Q: The target is the transcriptional regulator MraZ from Eubacteriales, possibly just one domain of it.
Target sequence: MYGEFEHTIDSKGRMNFPAKLREELGEHFYISKTIGESCLTVHTEQSWNDLRESLRGKPTKVRLPLERFLFGGACEAEPDKQGRIAIAPALRAYAGLTSEVVVVGMDDHAEIWDKAAYIAYTESVSAEDIAALAEEIGI
Starting binder: SEIRLILIKIRPTSDVLAVLIRLFIRAIEEGSSKRKIRRHARMTRRKSRQLRRNIEELIRVLNQ

Modelled complex:
């Protein structure tokens, strides 16, 4: 999945989702809070199941807070006749979503950002910074 | 809000600064060329100043 797609959220918390990304996500996809970022993650069914499995058997003290964070507020995306998905109020509050959002393809998942927040994030990371990040991991 | 947007800038700036510091230290410890060490020093200083500006902006807004 790739690209940046600008969309709006209506007064009922619904938005059109990019058709190209929906093709890669399949019939069943899930939206959750993102660990460490003020955005939402859009999961394939496979990546959602992998997330569940990765937490299986982990110590209760660490696992339960993560499960409450990731699964407690998560929703299954169910597109309507017009291809719009509803984003739960708690998810919108977590990501600080206003009426203008950006959907970003992230290879094996997508992200949903408030547009102003996305611009603030990307403006904080320069081309030189990207070169340094690439050097750090050997690419 | 203005505070939220400032915080969103601070996190990636801080994360990038941590990477730049590691690269700078590594270049010194590996005995890299003076040119490479100076480049990493310059990048580290520039990002450090950016983080300071972001924090000062946050403090200003909090004092309103």
């Amino acid at each position: 999945m790739y690209g940046e797609f600008e969309h709006t959220i209506d007064s009922k918390g619904r938005m059109n989702f990019p058709a190209k990304l929906r093709e890669e996500l399949g019939e069943h996809f899930y939206i959750s809070k993102t660990i460490g970022e003020s955005c939402l993650t859009v999961h394939t069914e496979q990546s959602w199941n992998d997330l569940r499995e990765s937490l299986r058997g982990k110590p209760t003290k660490v696992r339960l807070p993560l499960e409450r964070f990731l699964f407690g507020g998560a929703c299954e995306a169910e597109p309507d006749k017009q291809g719009r998905i509803a984003i739960a109020p708690a998810l919108r509050a977590y990501a600080g979503l206003t009426s203008e959002v950006v959907v970003v393809g992230m290879d094996d998942h997508a992200e949903i950002w408030d547009k102003a927040a996305y611009i603030a994030y990307t403006e904080s990371v320069s081309a030189e910074d990207i070169a340094a990040l690439a050097e750090e991991i050997g690419i | 809000s203005e505070i939220r947007l400032i915080l969103i800038k601070i996190r990636p700036t801080s994360d990038v600064l941590a990477v730049l510091i590691r690269l700078f230290i590594r270049a010194i410890e590996e005995g890299s060329s003076k040119r490479k060490i100076r480049r990493h020093a310059r990048m580290t200083r520039r990002k450090s100043r950016q983080l300071r500006r972001n924090i000062e902006e946050l403090i200003r807004v909090l004092n309103q």
Every structure and every verdict on binding here is a computer prediction, not a laboratory measurement. The first candidate carries two mutations, T13H in the binder's first helix and R39L in its second. T13 only grazes the target's S124, while R39 forms a salt bridge with the target's E135. What is the predicted effect on binding?

A: Decline. H13 gains a side-chain H-bond to the backbone of S124 and packs against that residue, and the binder's P12 now reaches the target's V125. L39, however, holds nothing on the target steadily. An uncharged leucine cannot pair with acidic E135, which may outweigh the gains, though the two mutations aren't separated. The starting binder remains the best design so far.

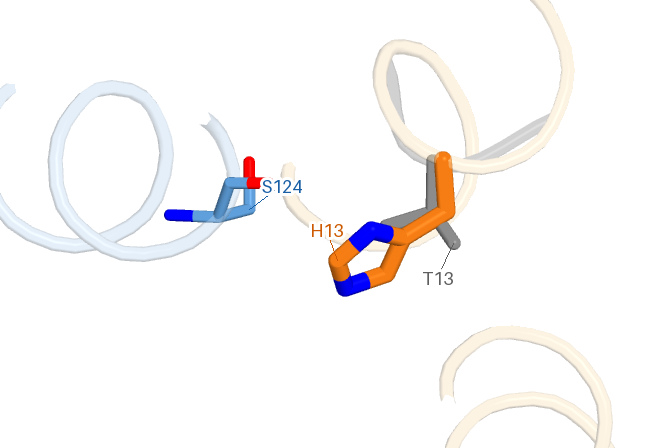
T13H on the binder, with the old side chain in gray, the new one in orange and the target's S124 in blue. Only one of the repeated predictions is pictured each time, with dashes for its possible hydrogen bonds; the discussion ignores those that don't recur across predictions.

Q: Now K47N and Q50E, both in the second helix. K47 H-bonds to the backbone of the target's S124 and forms a salt bridge with its D129; Q50 only brushes S124. Is this pair something I'd regret ordering, binding-wise?

A: Probably; predicted binding gets much worse. The model no longer settles on one way of docking, so there are no new contacts to trust. N47 has no charge to offer D129, and E50 adds a negative charge near an acidic stretch of the target. Either could contribute, and the best design so far is unchanged.

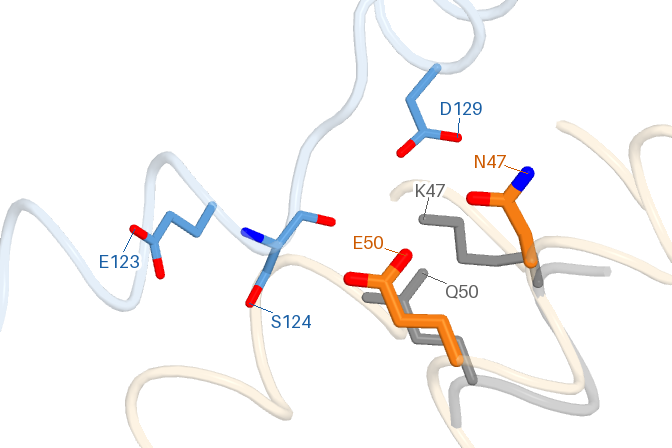
K47N and Q50E laid onto the earlier design's pose, near the target's E123, S124 and D129.

Q: The next candidate has I8W in the first helix and R46K in the second. I8 packs against the target's A117, A120 and Y121, and R46 makes a salt bridge with its E128. Does the pair tighten or loosen the modelled complex?

A: It loosens the complex, by prediction. W8 keeps A117 but trades A120 and Y121 for S38, and the binder's L5 loses its hold on A117. P12 picks up S124. K46 preserves the salt bridge with E128, so suspicion falls on W8, perhaps too bulky for this spot. That is an inference, as the mutations come together. The candidate is set aside.

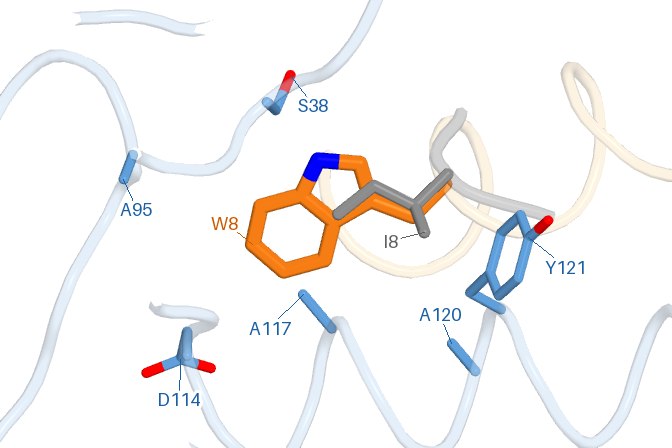
I8W on the binder, with the target's S38, A95, D114, A117, A120 and Y121.

Q: What do L5W and R22V do to binding? Both are in the first helix: L5 packs on the target's A116 and A117, and R22 forms a salt bridge with its E136.

A: Together they are predicted to impair it badly. The docking becomes too uncertain to read any contacts for W5 or V22. Tryptophan is much larger than the leucine it replaces, and valine cannot pair with E136's charge, so both changes are plausible culprits. Neither is isolated, and the best design so far still stands.

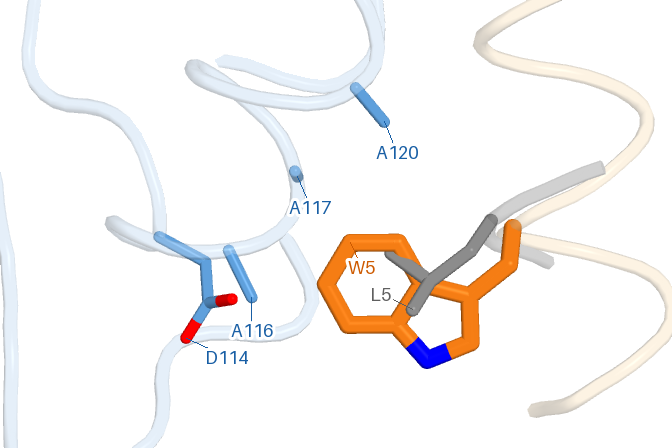
L5W on the binder, with the target's D114, A116, A117 and A120.

Q: Then a single mutation, M43H, in the second helix. M43 packs on the target's E128. What is it likely to do to binding?

A: Likely enhance it, according to the model. H43 still packs on E128 and adds an H-bond to the target's D129. Nearby, the binder's K47 now packs on D129 as well, and Q50 H-bonds to the backbone of S124. A polar ring probably suits this acidic patch better than methionine's greasy chain. M43H is carried forward in the best design so far.

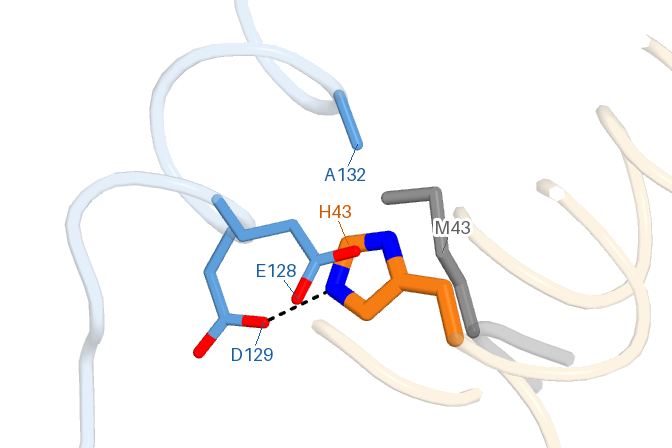
M43H on the binder, with the target's E128, D129 and A132.

Q: With H43 in place, E30A comes next, near the end of the first helix. E30 has no steady contact with the target. Is the candidate a stronger binder than the best design so far, or a weaker one?

A: Neither; it is predicted to bind about equally well. A30 touches nothing on the target either, which fits a position outside the interface. The binder's K36 does lose its salt bridge with the target's E135, and the contacts don't explain why that costs nothing visible. The mutation is not kept.

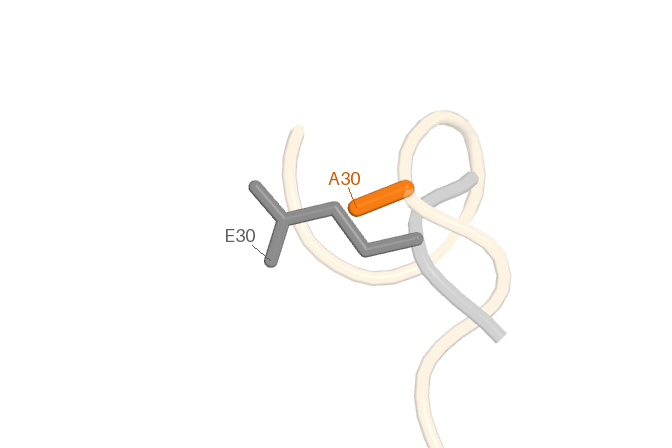
E30A on the binder, with no target residue close enough to be drawn.

Q: What about V19H in the first helix with H40R in the second? V19 packs on the target's L133 and E136; H40 barely meets its E135. A verdict on the predicted consequence?

A: Decline. H19 keeps V19's packing and adds an H-bond to E136, while R40 forms a salt bridge with E135. The binder's L23 loses its contact with E135. On paper the contacts look richer, so they don't account for the drop; one possibility is that a polar ring suits the site beside L133 less well than valine. The best design so far keeps V19 and H40.

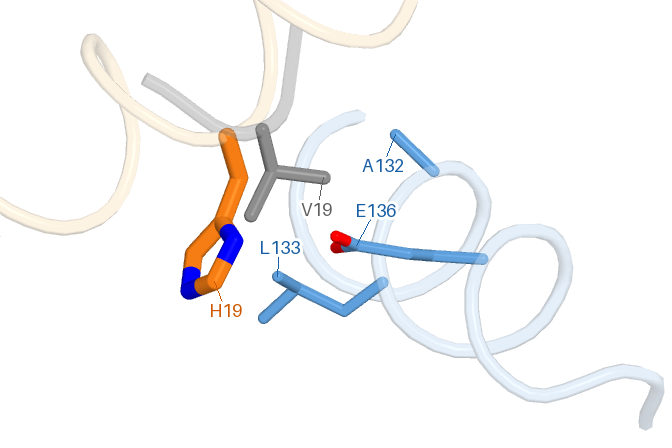
V19H on the binder, with the target's A132, L133 and E136.

Q: R46Q is tried alone, in the second helix. R46 has a salt bridge with the target's E128. Would I regret ordering it?

A: Not really; predicted binding is about unchanged. Q46 has no charge and merely grazes E128, so the salt bridge is gone. Since its loss makes no clear difference, that pairing seems to contribute little by itself in this setting. R46 stays in the best design so far.

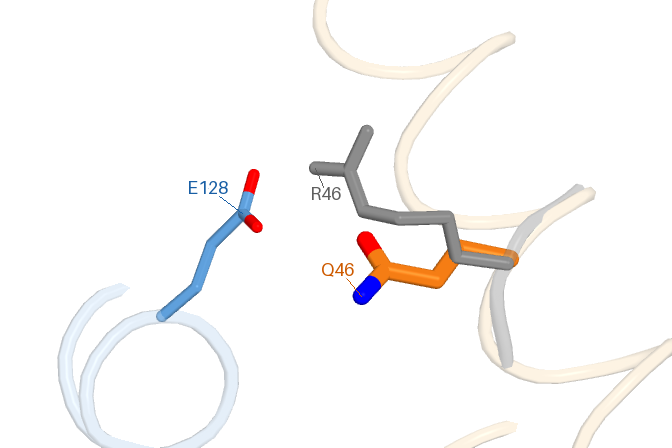
R46Q on the binder, with the target's E128.

Q: Next come P12V and L23Q, both in the first helix. P12 packs on the target's Y121, and L23 on its A132 and E135. Does the modelled complex tighten or loosen?

A: It is predicted to tighten. V12 packs on S124 as well as Y121. Q23 still packs on A132, H-bonds to its backbone and also H-bonds to E136. K36's salt bridge with E135 and Q50's H-bond to the S124 backbone both disappear, yet the balance is favorable. Glutamine's polar side chain plausibly suits this mixed surface, but the credit can't be divided. Both mutations join the best design so far.

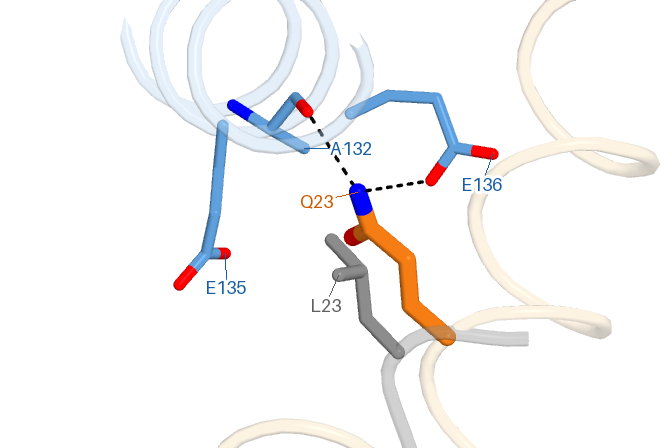
L23Q on the binder, with the target's A132, E135 and E136.

Q: With V12 and Q23 in place, what does R22Y in the first helix do? R22 now only just touches the target's E136.

A: It is predicted to impair binding. Y22 packs on E136, so contact actually increases. What goes missing is the positive charge near an acidic residue, which may matter more than the added packing. R22 is retained.

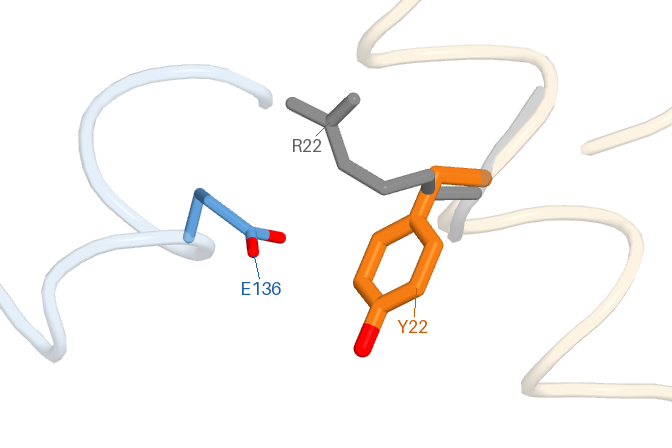
R22Y on the binder, with the target's E136.

Q: K9N in the first helix is paired with K47N in the second. K9 packs on the target's A120; K47 H-bonds to the backbone of S124, packs on D129 and forms a salt bridge with it. What is the likely result?

A: Likely a large loss of binding, by prediction. No dependable docking emerges, so neither asparagine has contacts worth describing. Asparagine is shorter than lysine and carries no charge, so N47 cannot replace the salt bridge with D129. K9N may share the blame. The best design so far keeps both lysines.

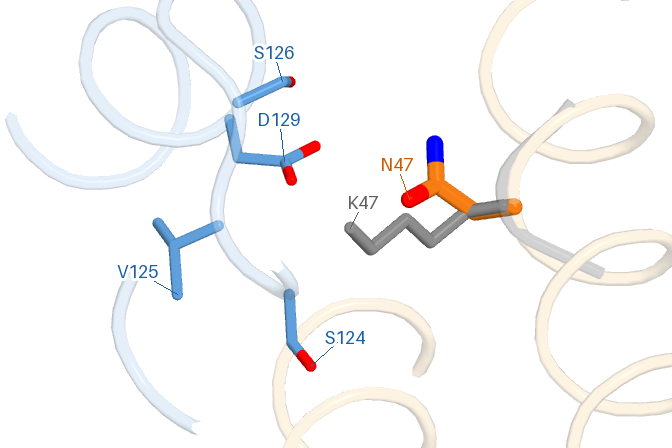
K47N laid onto the earlier design's pose, near the target's S124, V125, S126 and D129.

Q: This candidate combines R4D, near the start of the first helix, with R46Y in the second. R4 H-bonds to the backbone of the target's A95, and R46 has its salt bridge with E128. Stronger or weaker than the best design so far?

A: Much weaker, as predicted. Again the model cannot place the binder with confidence. R46Q alone made little difference, so losing the charge at 46 is an unlikely full explanation. R4D, which reverses a charge, looks more suspect, though tyrosine's bulk at 46 isn't tested separately. Neither mutation is adopted.

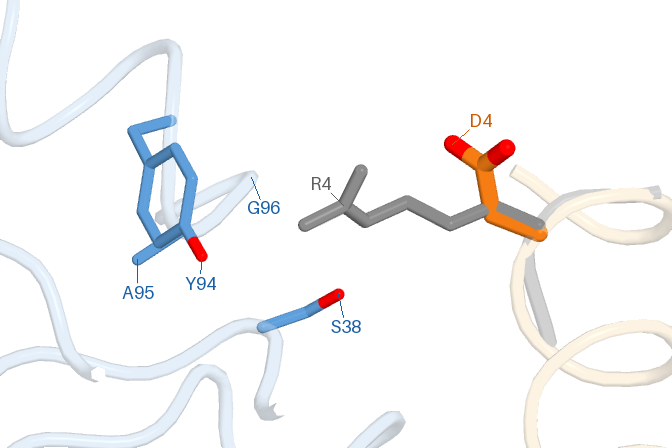
R4D laid onto the earlier design's pose, near the target's S38, Y94, A95 and G96.

Q: K9L and V19R both change the first helix. K9 packs on the target's A120, V19 on its L133 and E136. In one word?

A: Decline, and a large one by prediction. The docked arrangement is too unsure to give contacts for L9 or R19. Arginine puts a long, charged side chain where compact, greasy valine sat beside L133, a plausible problem. The part played by K9L is unknown. The best design so far is untouched.

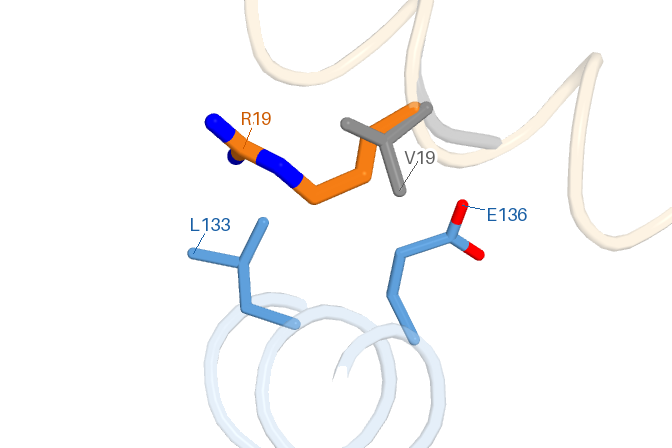
V19R laid onto the earlier design's pose, near the target's L133 and E136.

Q: Back to position 8 in the first helix, with I8L alone. I8 packs on the target's A117, A120 and Y121. Any regret in ordering this one?

A: Not really; predicted binding is about the same. L8 keeps only the packing on A117. Leucine and isoleucine are similar in size and equally greasy, which may be why the swap is tolerated despite the thinner contact. I8 stays.

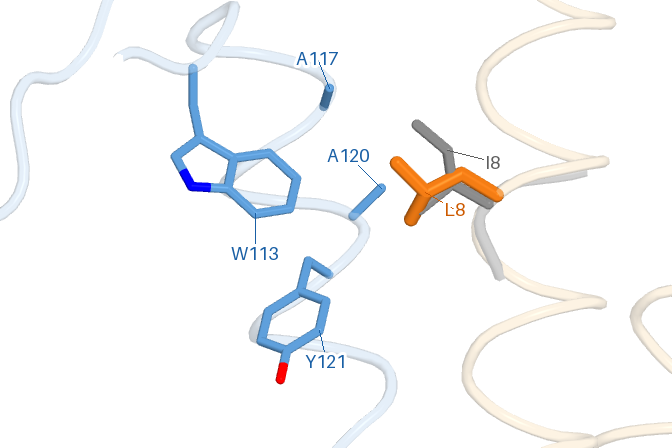
I8L on the binder, with the target's W113, A117, A120 and Y121.

Q: And I8Y at that same position, replacing the same contacts with A117, A120 and Y121: tighter or looser?

A: Looser, in the model's prediction. Y8 packs on the target's W113 and Y121 and H-bonds to its E37, but gives up the alanines. The binder's R11 also loses a salt bridge with E37. A larger, partly polar ring seems a poorer match here than a compact greasy side chain. The best design so far holds.

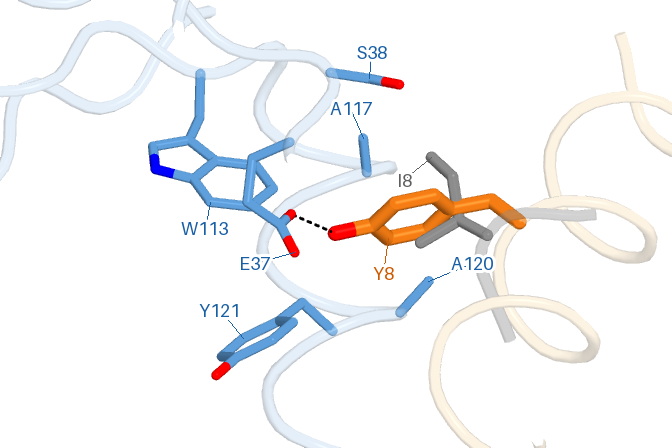
I8Y on the binder, with the target's E37, S38, W113, A117, A120 and Y121.

Q: What do V16N and R26N, both in the first helix, do to binding? V16 packs on the target's D129, and R26 forms a salt bridge with E136.

A: They are predicted to impair it severely. N16 still packs on D129, H-bonds to it and H-bonds to the backbone of S124. N26 finds no steady partner, V19 no longer packs on E136, and K47 no longer packs on D129. Losing R26's charge opposite E136 is a likely factor, but V16N may contribute too. Both original residues remain.

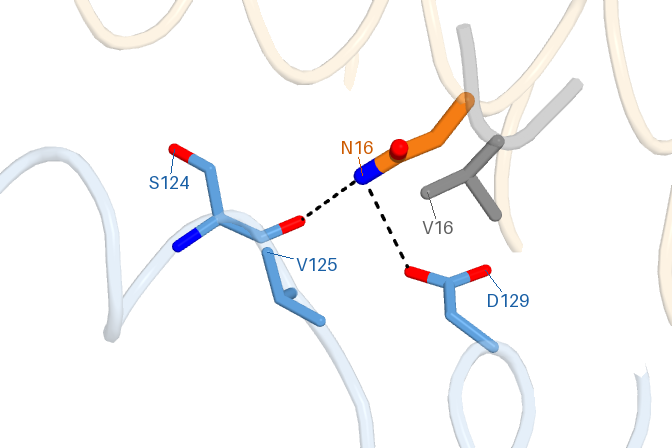
V16N on the binder, with the target's S124, V125 and D129.

Q: R4K in the first helix comes with Q50Y in the second. R4 H-bonds to the backbone of the target's A95; Q50 skims E123 and S124. What is likely to happen?

A: Likely nothing much: predicted binding is about the same. K4 merely skirts A95 and G96, Y50 packs on S124, and the binder's K9 gains a salt bridge with E123. Lysine keeps the positive charge at position 4, which may help it pass, although a gain at one site could hide a loss at the other. The best design so far is not replaced.

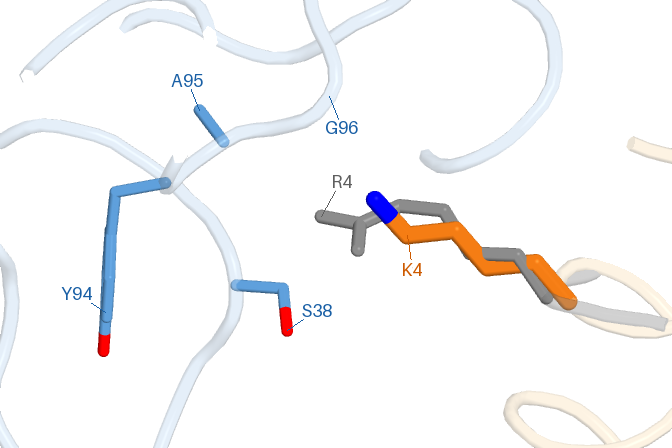
R4K on the binder, with the target's S38, Y94, A95 and G96.

Q: H43M restores the starting residue at 43, alongside S48A, also in the second helix. H43 packs on the target's E128 and H-bonds to D129; S48 has no steady contact. A stronger binder or a weaker one?

A: A much weaker one, by prediction. M43 packs on E128 but lacks the H-bond to D129, and K47 stops packing on D129. A48 still touches nothing steadily. The direction agrees with M43H's earlier gain, and methionine's inability to replace that H-bond is a likely part of it. The size of the fall isn't explained by the contacts. H43 stays.

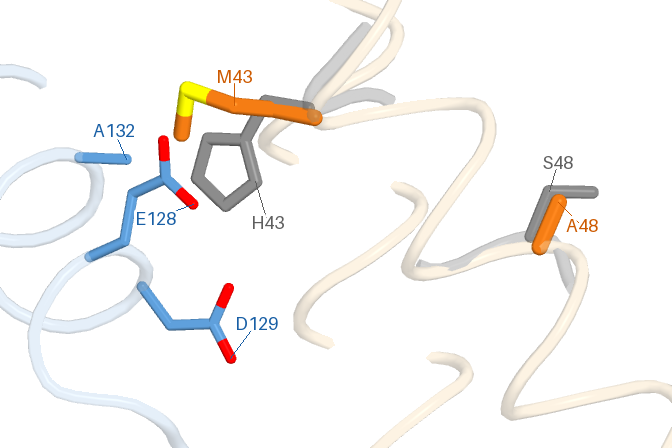
H43M and S48A on the binder, with the target's E128, D129 and A132.

Q: V16I in the first helix is joined by H40R in the second. V16 packs on the target's D129, and H40 barely touches E135. A verdict on the predicted effect?

A: Improvement. I16 packs on V125 as well as D129, and R40 forms a salt bridge with E135. The binder's K36 also pairs with E135, and Q50 H-bonds to the backbone of S124. Isoleucine's extra bulk and arginine's charge both fit these neighbors, but their shares can't be separated. Both mutations enter the best design so far.

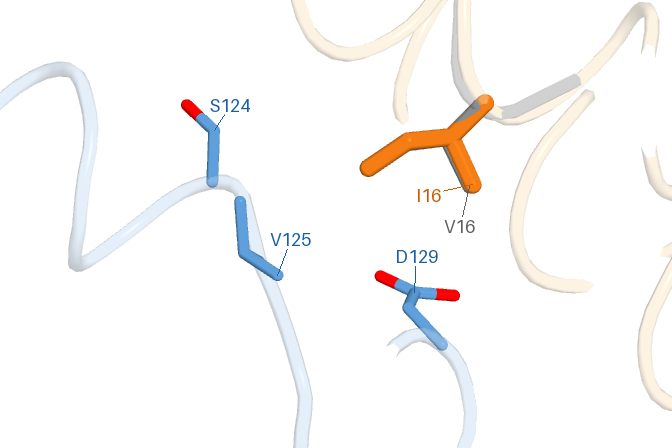
V16I on the binder, with the target's S124, V125 and D129.

Q: Which design is the overall best, then?

A: This last candidate, which carries P12V, V16I, L23Q, H40R and M43H. It is predicted to bind far better than the starting binder, with a confidently modelled interface.
Final binder: SEIRLILIKIRVTSDILAVLIRQFIRAIEEGSSKRKIRRRARHTRRKSRQLRRNIEELIRVLNQ

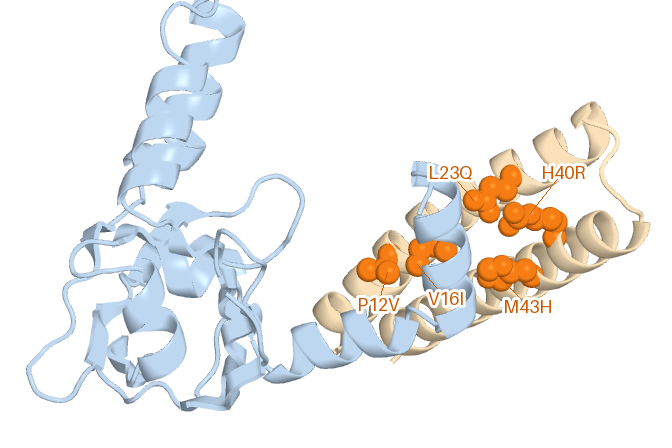
The whole final complex, with the target in pale blue, the binder in pale orange and the side chains that differ from the start as orange spheres.

Q: So what does this target want from a binder?

A: The predictions favor a first helix with a compact, greasy face. At position 8, isoleucine or leucine serves against A117, A120 and Y121, while tyrosine does worse and tryptophan appears in a weaker candidate. L5, against A116 and A117, and V19, against L133 and E136, are best left alone, though their replacements were only tested in pairs. Valine at 12 and isoleucine at 16 belong to improved candidates, as does Q23, which meets A132 and E136 with polar contacts.

Around that face, the target's acidic residues favor positive charge. K47 opposite D129 looks important: both candidates with K47N fall far, each with a second mutation. R26 opposite E136 and R40 opposite E135 also fit, again on paired evidence. R22 is better supported, since tyrosine alone weakens predicted binding there. Position 46 is more forgiving, as glutamine does about as well as arginine. At position 4, keep a positive charge; the candidate with aspartate fares very badly.

H43 has the clearest support, gaining on its own by reaching both E128 and D129. Above all, avoid trading away charges that face the acidic patch, or forcing large rings against the alanines. And don't judge by contacts alone: several candidates gain contacts and are still predicted to bind less well.